# Nanobody replacements against an Actinomycetes NAD-binding protein

The target was an NAD-binding protein from Actinomycetes, possibly a single domain of it.

Target sequence: MDAATGKLLANLALGVTLQGLVEALRLGRANGLDAAAVLGLLEGTGLGAIAGMKGPSITDGTFGDTQFSADLLAKDARLMLRSTPDPLPAVTALLQSLTEAQRAGAGDDDIAVVTRPELG

The binder was a nanobody (VHH) of 118 residues, numbered sequentially rather than by an antibody scheme.

Starting design: QVQLQESGGGLVQAGGSLRLSCAASGYTGRFYQEGWYRQAPGKEREFVAAIIMGIFAFYADSVKGRFTISRDNAKNTVYLQMNSLKPEDTAVYYCAAKKTGGDDYDYWGQGTQVTVSS

Structure prediction before any mutation:
């Protein structure tokens, strides 16, 4: 396995856990929890790392200090989907969230921007 | 000014272990990607290992299973644990960091020599 495949899998792990965070925030909101409460409950879980990494941006509602853009992760998600004939349902869900951010004009924002619809 | 400084290189017998460190100064934010590269005399610099956002690691095939990259956020330091070293691992090892996504690394260290004797 070359470095390009390793990077693609690492970005898959990043993206899928980010999509998990989107859905955790959505589920939490439907059950009366704000973002800070959801992020706190995710500490020590399999989503703890992504919640800690993106928590400050989510809490502040700011996504313009881009570490990795929604556009770039969307490109990688499409590459993941082209790299196997088998379905990747979690990657497909991630790509939907990224595409919605792109349609909202946020393609140059950090990937955490996919959580913004859940912060209302 | 962001500066990367490698340490931990040296002479080791084949089968031995070394741990390289890369300390970052002049930047308290998080890098998107941190990595290790190496260059043997007369050869091009080659990829060894990288870690995305301090969490998601990947490796060159030649080192997979023997080397481990990790990060200590409190010390702002990236490590390369090198086990089962072989003479072909002999090289100058460089750390590199990228602030944001994209193709190029923004910062490079000066390098640390690793020499593996038979």
């Amino acid at each position: 396995m070359d470095a390009a495949t390793g990077k693609l899998l690492a970005n898959l792990a990043l993206g899928v856990t980010l999509q998990g965070l989107v859905e955790a925030l959505r589920l939490g909101r439907a059950n009366g929890l704000d973002a800070a409460a959801v992020l706190g409950l995710l500490e020590g879980t399999g989503l703890g790392a992504i919640a800690g990494m993106k928590g400050p941006s989510i809490t502040d509602g700011t996504f313009g200090d881009t570490q990795f853009s929604a556009d770039l992760l969307a490109k990688d998600a499409r590459l993941m989907l082209r790299s196997t004939p088998d379905p990747l349902p979690a990657v497909t869900a991630l790509l939907q969230s990224l595409t919605e951010a792109q349609r909202a004009g946020a393609g140059d924002d950090d990937i955490a921007v996919v959580t913004r619809p859940e912060l209302g | 000014q962001v500066q990367l400084q490698e340490s931990g290189g040296g002479l080791v017998q084949a089968g031995g272990s070394l741990r390289l460190s890369c300390a970052a100064s002049g930047y308290t934010g998080r890098f998107y990607q941190e990595g290790w590269y190496r260059q043997a005399p007369g050869k091009e610099r080659e990829f060894v290992a990288a870690i995305i956002m301090g969490i998601f690691a990947f490796y060159a095939d030649s080192v997979k299973g023997r080397f481990t990259i990790s990060r200590d956020n409190a010390k702002n330091t990236v490590y390369l644990q090198m086990n089962s070293l072989k003479p072909e691992d002999t090289a100058v090892y460089y750390c590199a960091a990228k602030k944001t996504g994209g193709d190029d690394y923004d910062y490079w260290g000066q390098g640390t020599q690793v020499t593996v004797s038979s």

The site combined helical target residues from Asp2 to Thr17, from Ala49 to Lys54, and at Leu72 and Lys75, with a loop running from Asp65 to Phe68. Structures and binding outcomes alike were computed, not measured. Each design was built on and compared with the reference, the best design up to that point.

## F58N

F58N, in CDR2, weakened the modelled interaction. Binder Phe58 had rested against target Ala3, Gly6 and Lys7, whereas the Asn design could not be placed reliably. A small polar amide probably could not cover this stretch of helix as the ring had. The starting design remained the reference.

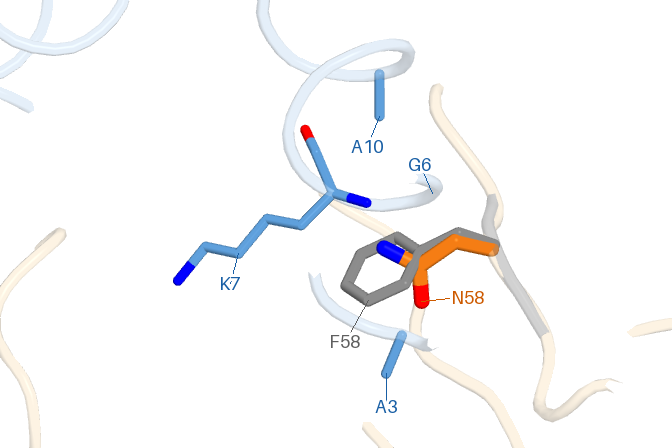
F58N laid onto the earlier pose, with the old side chain gray, the new one orange, and target Ala3, Gly6, Lys7 and Ala10 blue. Dashes in these pictures mark polar contacts in a single prediction; the description keeps to bonds found in a majority of the models.

## M53I

With M53I, also in CDR2, the modelled interaction grew stronger, and this design became the reference. The binder's Met53 had touched target Leu14, Met53, Gln67 and Phe68; Ile kept only Leu14 and Gln67. Elsewhere, binder Arg30 settled against Gln67 and approached the like-charged target Lys54, while binder Gly101 lost a backbone hydrogen bond to Gln67. The contacts alone did not explain the gain, though a stiffer, compact hydrophobic side chain may fit more readily here.

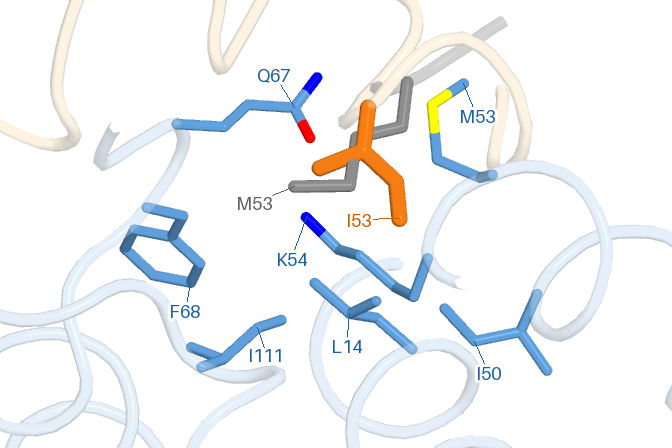
M53I among target Leu14, Met53, Lys54, Gln67 and Phe68.

## F58Y

F58Y strengthened the modelled interaction and was carried forward alongside M53I. In the reference, binder Phe58 lay on target Gly6 and Lys7; Tyr held both and reached Ala10 as well. Gly and Ala leave a helix surface open to a flat ring, and the added hydroxyl seemed to extend that coverage.

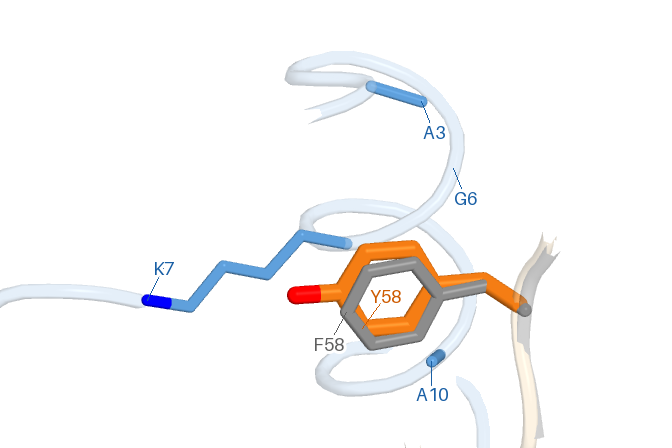
F58Y beside target Ala3, Gly6, Lys7 and Ala10.

## I53E

The modelled interaction became weaker with I53E, so Ile stayed. Glu retained the contacts with target Leu14 and Gln67 and formed a salt bridge with Lys54, but also came near the negatively charged Asp110. That repulsion, and the cost of stripping water from a carboxylate beside Leu14, may have outweighed the bridge and the new packing by binder Ile52, Phe56 and Tyr58.

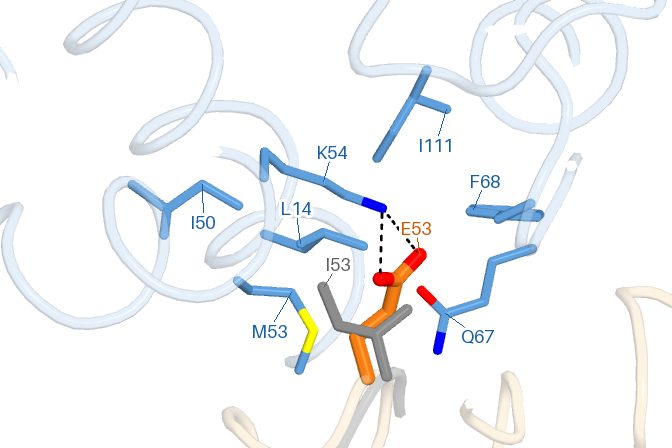
I53E with target Leu14, Lys54, Gln67 and Phe68.

## F56I

F56I, in CDR2, gave a weaker modelled interaction and was dropped. Both side chains touched target Ala10, Ala13 and Leu14, and binder Ile55 even gained a contact with target Ile50. The unchanged partners left the loss unexplained, although a broad ring may cover the shallow alanine patch better than a branched chain.

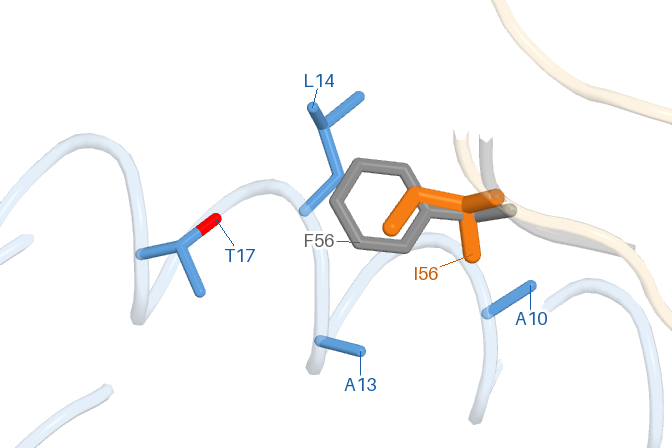
F56I against target Ala10, Ala13, Leu14 and Thr17.

## I55F

I55F made the modelled interaction much weaker, leaving the reference unchanged. Ile55, in CDR2, had nestled against target Ala49 and Met53, but with Phe no dependable binding arrangement emerged. Both residues are hydrophobic, which suggested that shape mattered and that the ring was too bulky.

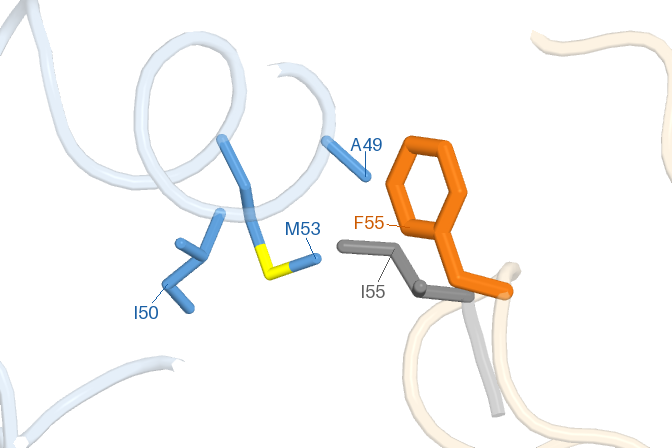
I55F near target Ala49, Ile50 and Met53.

## I53Y

Under I53Y the modelled interaction weakened, and Ile was again retained. Tyr kept target Leu14 and Gln67, added Met53 and Lys54, and hydrogen-bonded to Lys54. However, the binder's hold on Gln67 was rearranged: Arg30 traded packing for a backbone hydrogen bond, Gly101 regained its backbone bond, and Phe31 lost its own. The larger ring may have won its extra contacts by displacing CDR1.

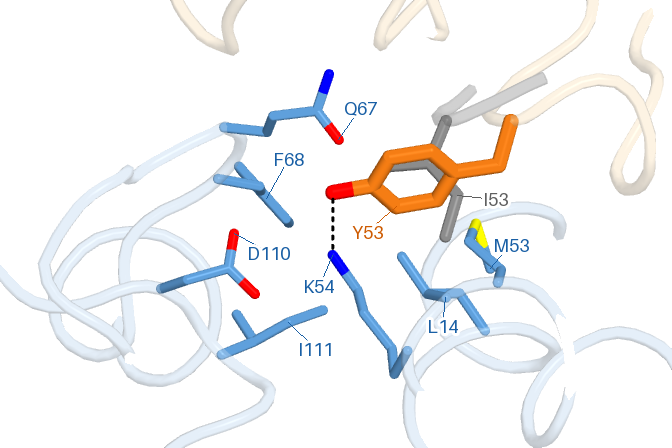
I53Y with target Leu14, Met53, Lys54, Gln67 and Phe68.

## I53K

I53K sharply weakened the modelled interaction and was discarded. Where Ile had sat against target Leu14 and Gln67, Lys yielded no trustworthy pose. It would probably have placed a positive charge both in hydrophobic surroundings and near target Lys54, which may explain why it fared worse than Glu.

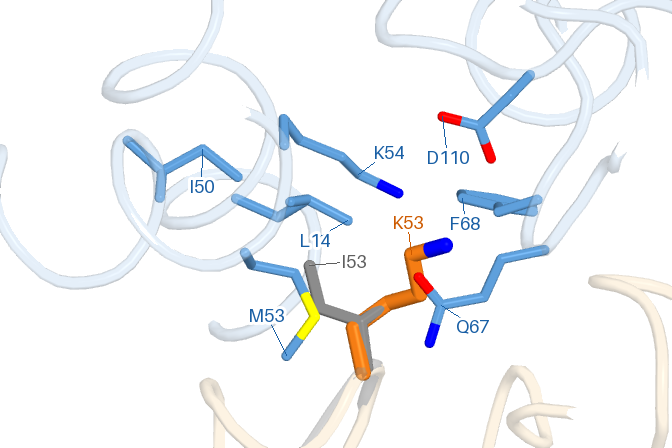
I53K laid onto the earlier pose, near target Leu14, Lys54, Gln67 and Asp110.

## Y32R

Y32R, in CDR1, produced a stronger modelled interaction and joined M53I/F58Y in the reference. Tyr had hydrogen-bonded to target Asn11 and leaned on Phe68. Arg gave up that bond, kept Phe68 and reached Leu72. In CDR2, binder Ile52 gained contacts with target Ala10 and Phe68, and Ile53 with Phe68. The long, flexible side chain may have supplied nonpolar contact while letting CDR2 settle closer.

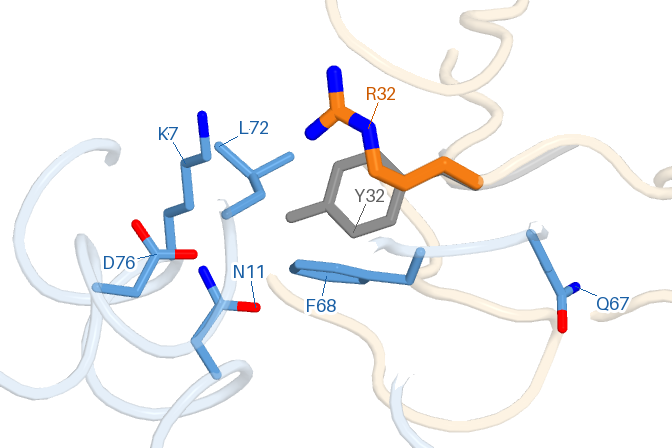
Y32R among target Asn11, Gln67, Phe68, Leu72 and Asp76.

## G101A

The modelled interaction was far weaker with G101A, in CDR3, and Gly was kept. Gly101 had no consistent target contact in the reference, yet the Ala design lacked a reliable pose. Lost contacts could not account for this; the loop may need a backbone conformation that Gly adopts more easily.

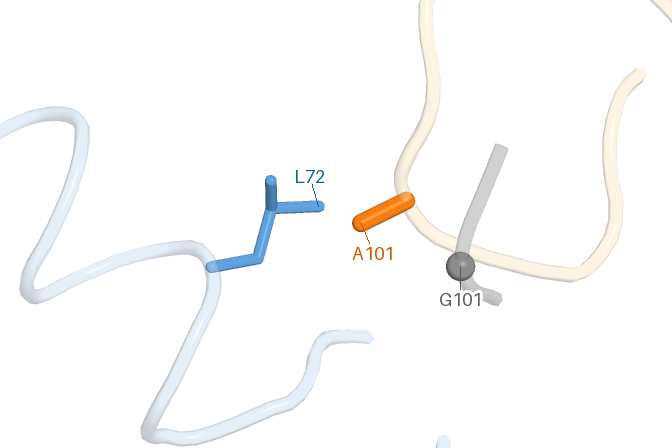
G101A laid onto the earlier pose, near target Leu72.

## I55P

I55P greatly weakened the modelled interaction and was not kept. Ile's contacts with target Ala49 and Met53 gave way to a complex that could not be modelled with confidence. Pro is shorter, restricts the backbone and lacks an amide hydrogen, so it may have both lost packing and distorted CDR2.

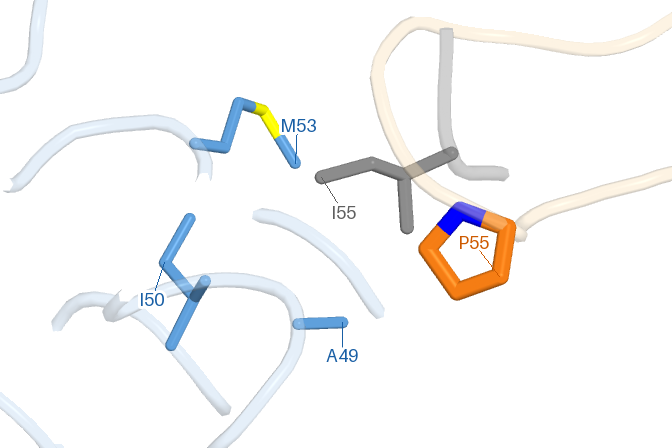
I55P beside target Ala49, Ile50 and Met53.

## R32G

R32G left the modelled interaction weaker, so Arg remained. Removing the side chain removed its packing against target Phe68 and Leu72. Gly formed a backbone-to-backbone hydrogen bond with Gln67, which apparently did not make up for the uncovered hydrophobic surface.

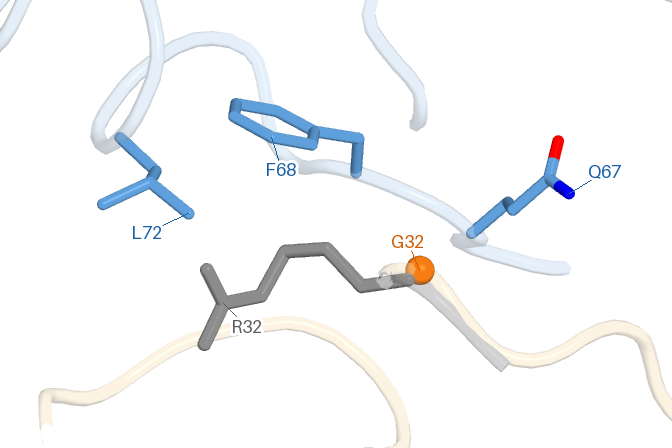
R32G with target Gln67, Phe68 and Leu72.

## R30H

With R30H, in CDR1, the modelled interaction was essentially unchanged, and the reference stood. Arg had touched target Gln67 and hydrogen-bonded to the Asp65 backbone, while lying near positively charged Lys54. His kept only Gln67, and binder framework residue Asp61 gained a hydrogen bond to the target's Met1 backbone. Relief from repulsion may have offset the lost Asp65 bond.

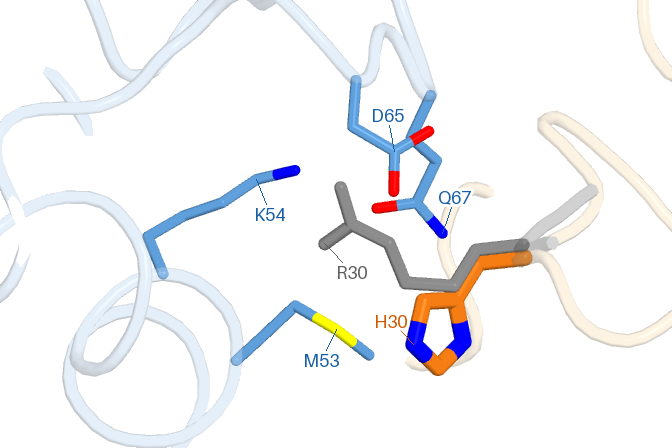
R30H near target Met53, Lys54, Asp65 and Gln67.

## R30S

R30S likewise made little difference to the modelled interaction, and Arg was retained. Ser still touched target Gln67, without the Asp65 bond or the repulsion from Lys54. Binder Thr100, in CDR3, lost its contacts with target Thr66 and Gln67. Neither those contacts nor a long side chain at position 30 appeared essential.

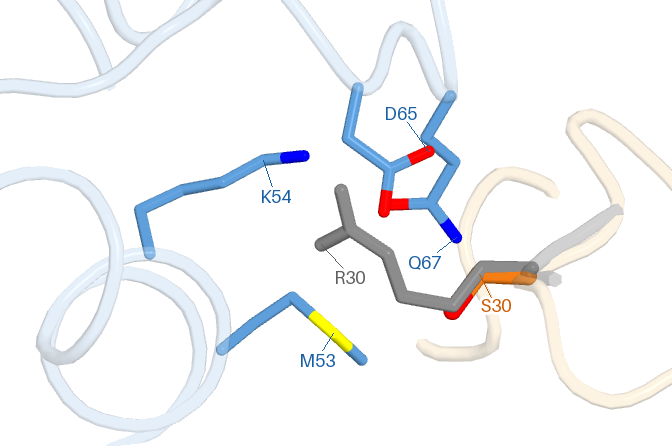
R30S near target Met53, Lys54, Asp65 and Gln67.

## Y58W

Y58W weakened the modelled interaction, so Tyr stayed. Trp preserved the packing on target Gly6, Lys7 and Ala10 and added a hydrogen bond to the Ala3 backbone. Nothing in these contacts explained the decline, though the double ring may have been too large to sit comfortably.

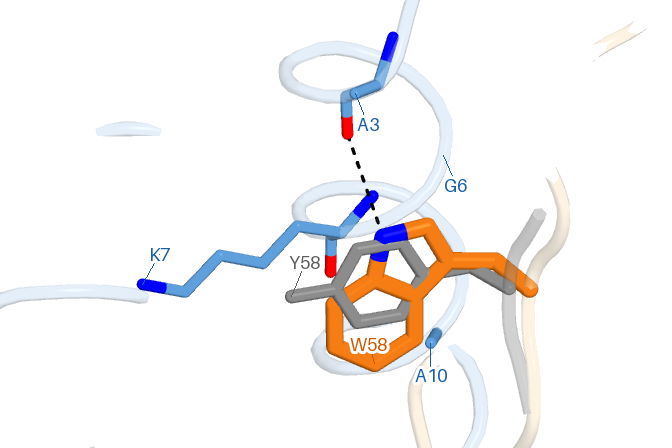
Y58W against target Ala3, Gly6, Lys7 and Ala10.

## A57L

A57L, in CDR2, led to a much weaker modelled interaction and was set aside. Ala57 had only grazed target Ala10, and the Leu design could not be positioned with any certainty. The cause was unclear, but added bulk between binder Phe56 and Tyr58 may have disturbed the loop presenting both rings.

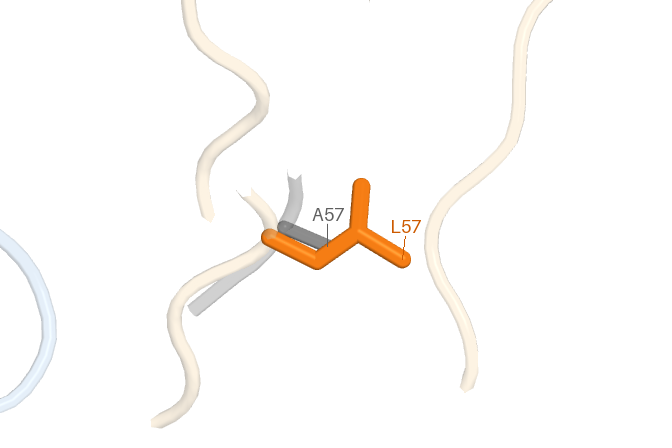
A57L laid onto the earlier pose, with no target residue close enough to be drawn.

## The resulting design

The best design was Y32R/M53I/F58Y. Its modelled interaction was far stronger than that of the starting design, and its interface was predicted with confidence.

Final design: QVQLQESGGGLVQAGGSLRLSCAASGYTGRFRQEGWYRQAPGKEREFVAAIIIGIFAYYADSVKGRFTISRDNAKNTVYLQMNSLKPEDTAVYYCAAKKTGGDDYDYWGQGTQVTVSS

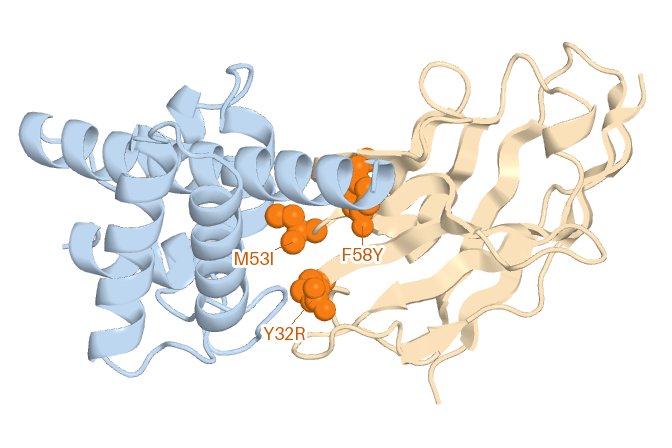
The whole final complex, with the target pale blue, the binder pale orange, and side chains that differ from the start as orange spheres.

## What the target wants from a binder

The predictions favored a closely fitted, largely hydrophobic CDR2. Binder position 53 did best with compact, nonpolar Ile against target Leu14, Gln67 and Phe68, and position 55 with Ile against target Ala49 and Met53. Single aromatic rings suited the first target helix: Phe at 56 over Ala10, Ala13 and Leu14, and Tyr at 58 over Gly6, Lys7 and Ala10. In CDR1, position 32 favored Arg, long enough to reach target Phe68 and Leu72, while position 30 tolerated Arg, His or Ser. Binder Phe31, Phe47 and Ile52 also made contact but were never varied.

The predictions argued against charge or a large ring at 53, Phe or Pro at 55, Ile at 56, Asn or Trp at 58, and Gly at 32. They also favored keeping Ala57 and Gly101 small, despite their scant contact with the target. Added hydrogen bonds or a salt bridge did not by themselves improve predicted binding; side-chain fit appeared to matter more.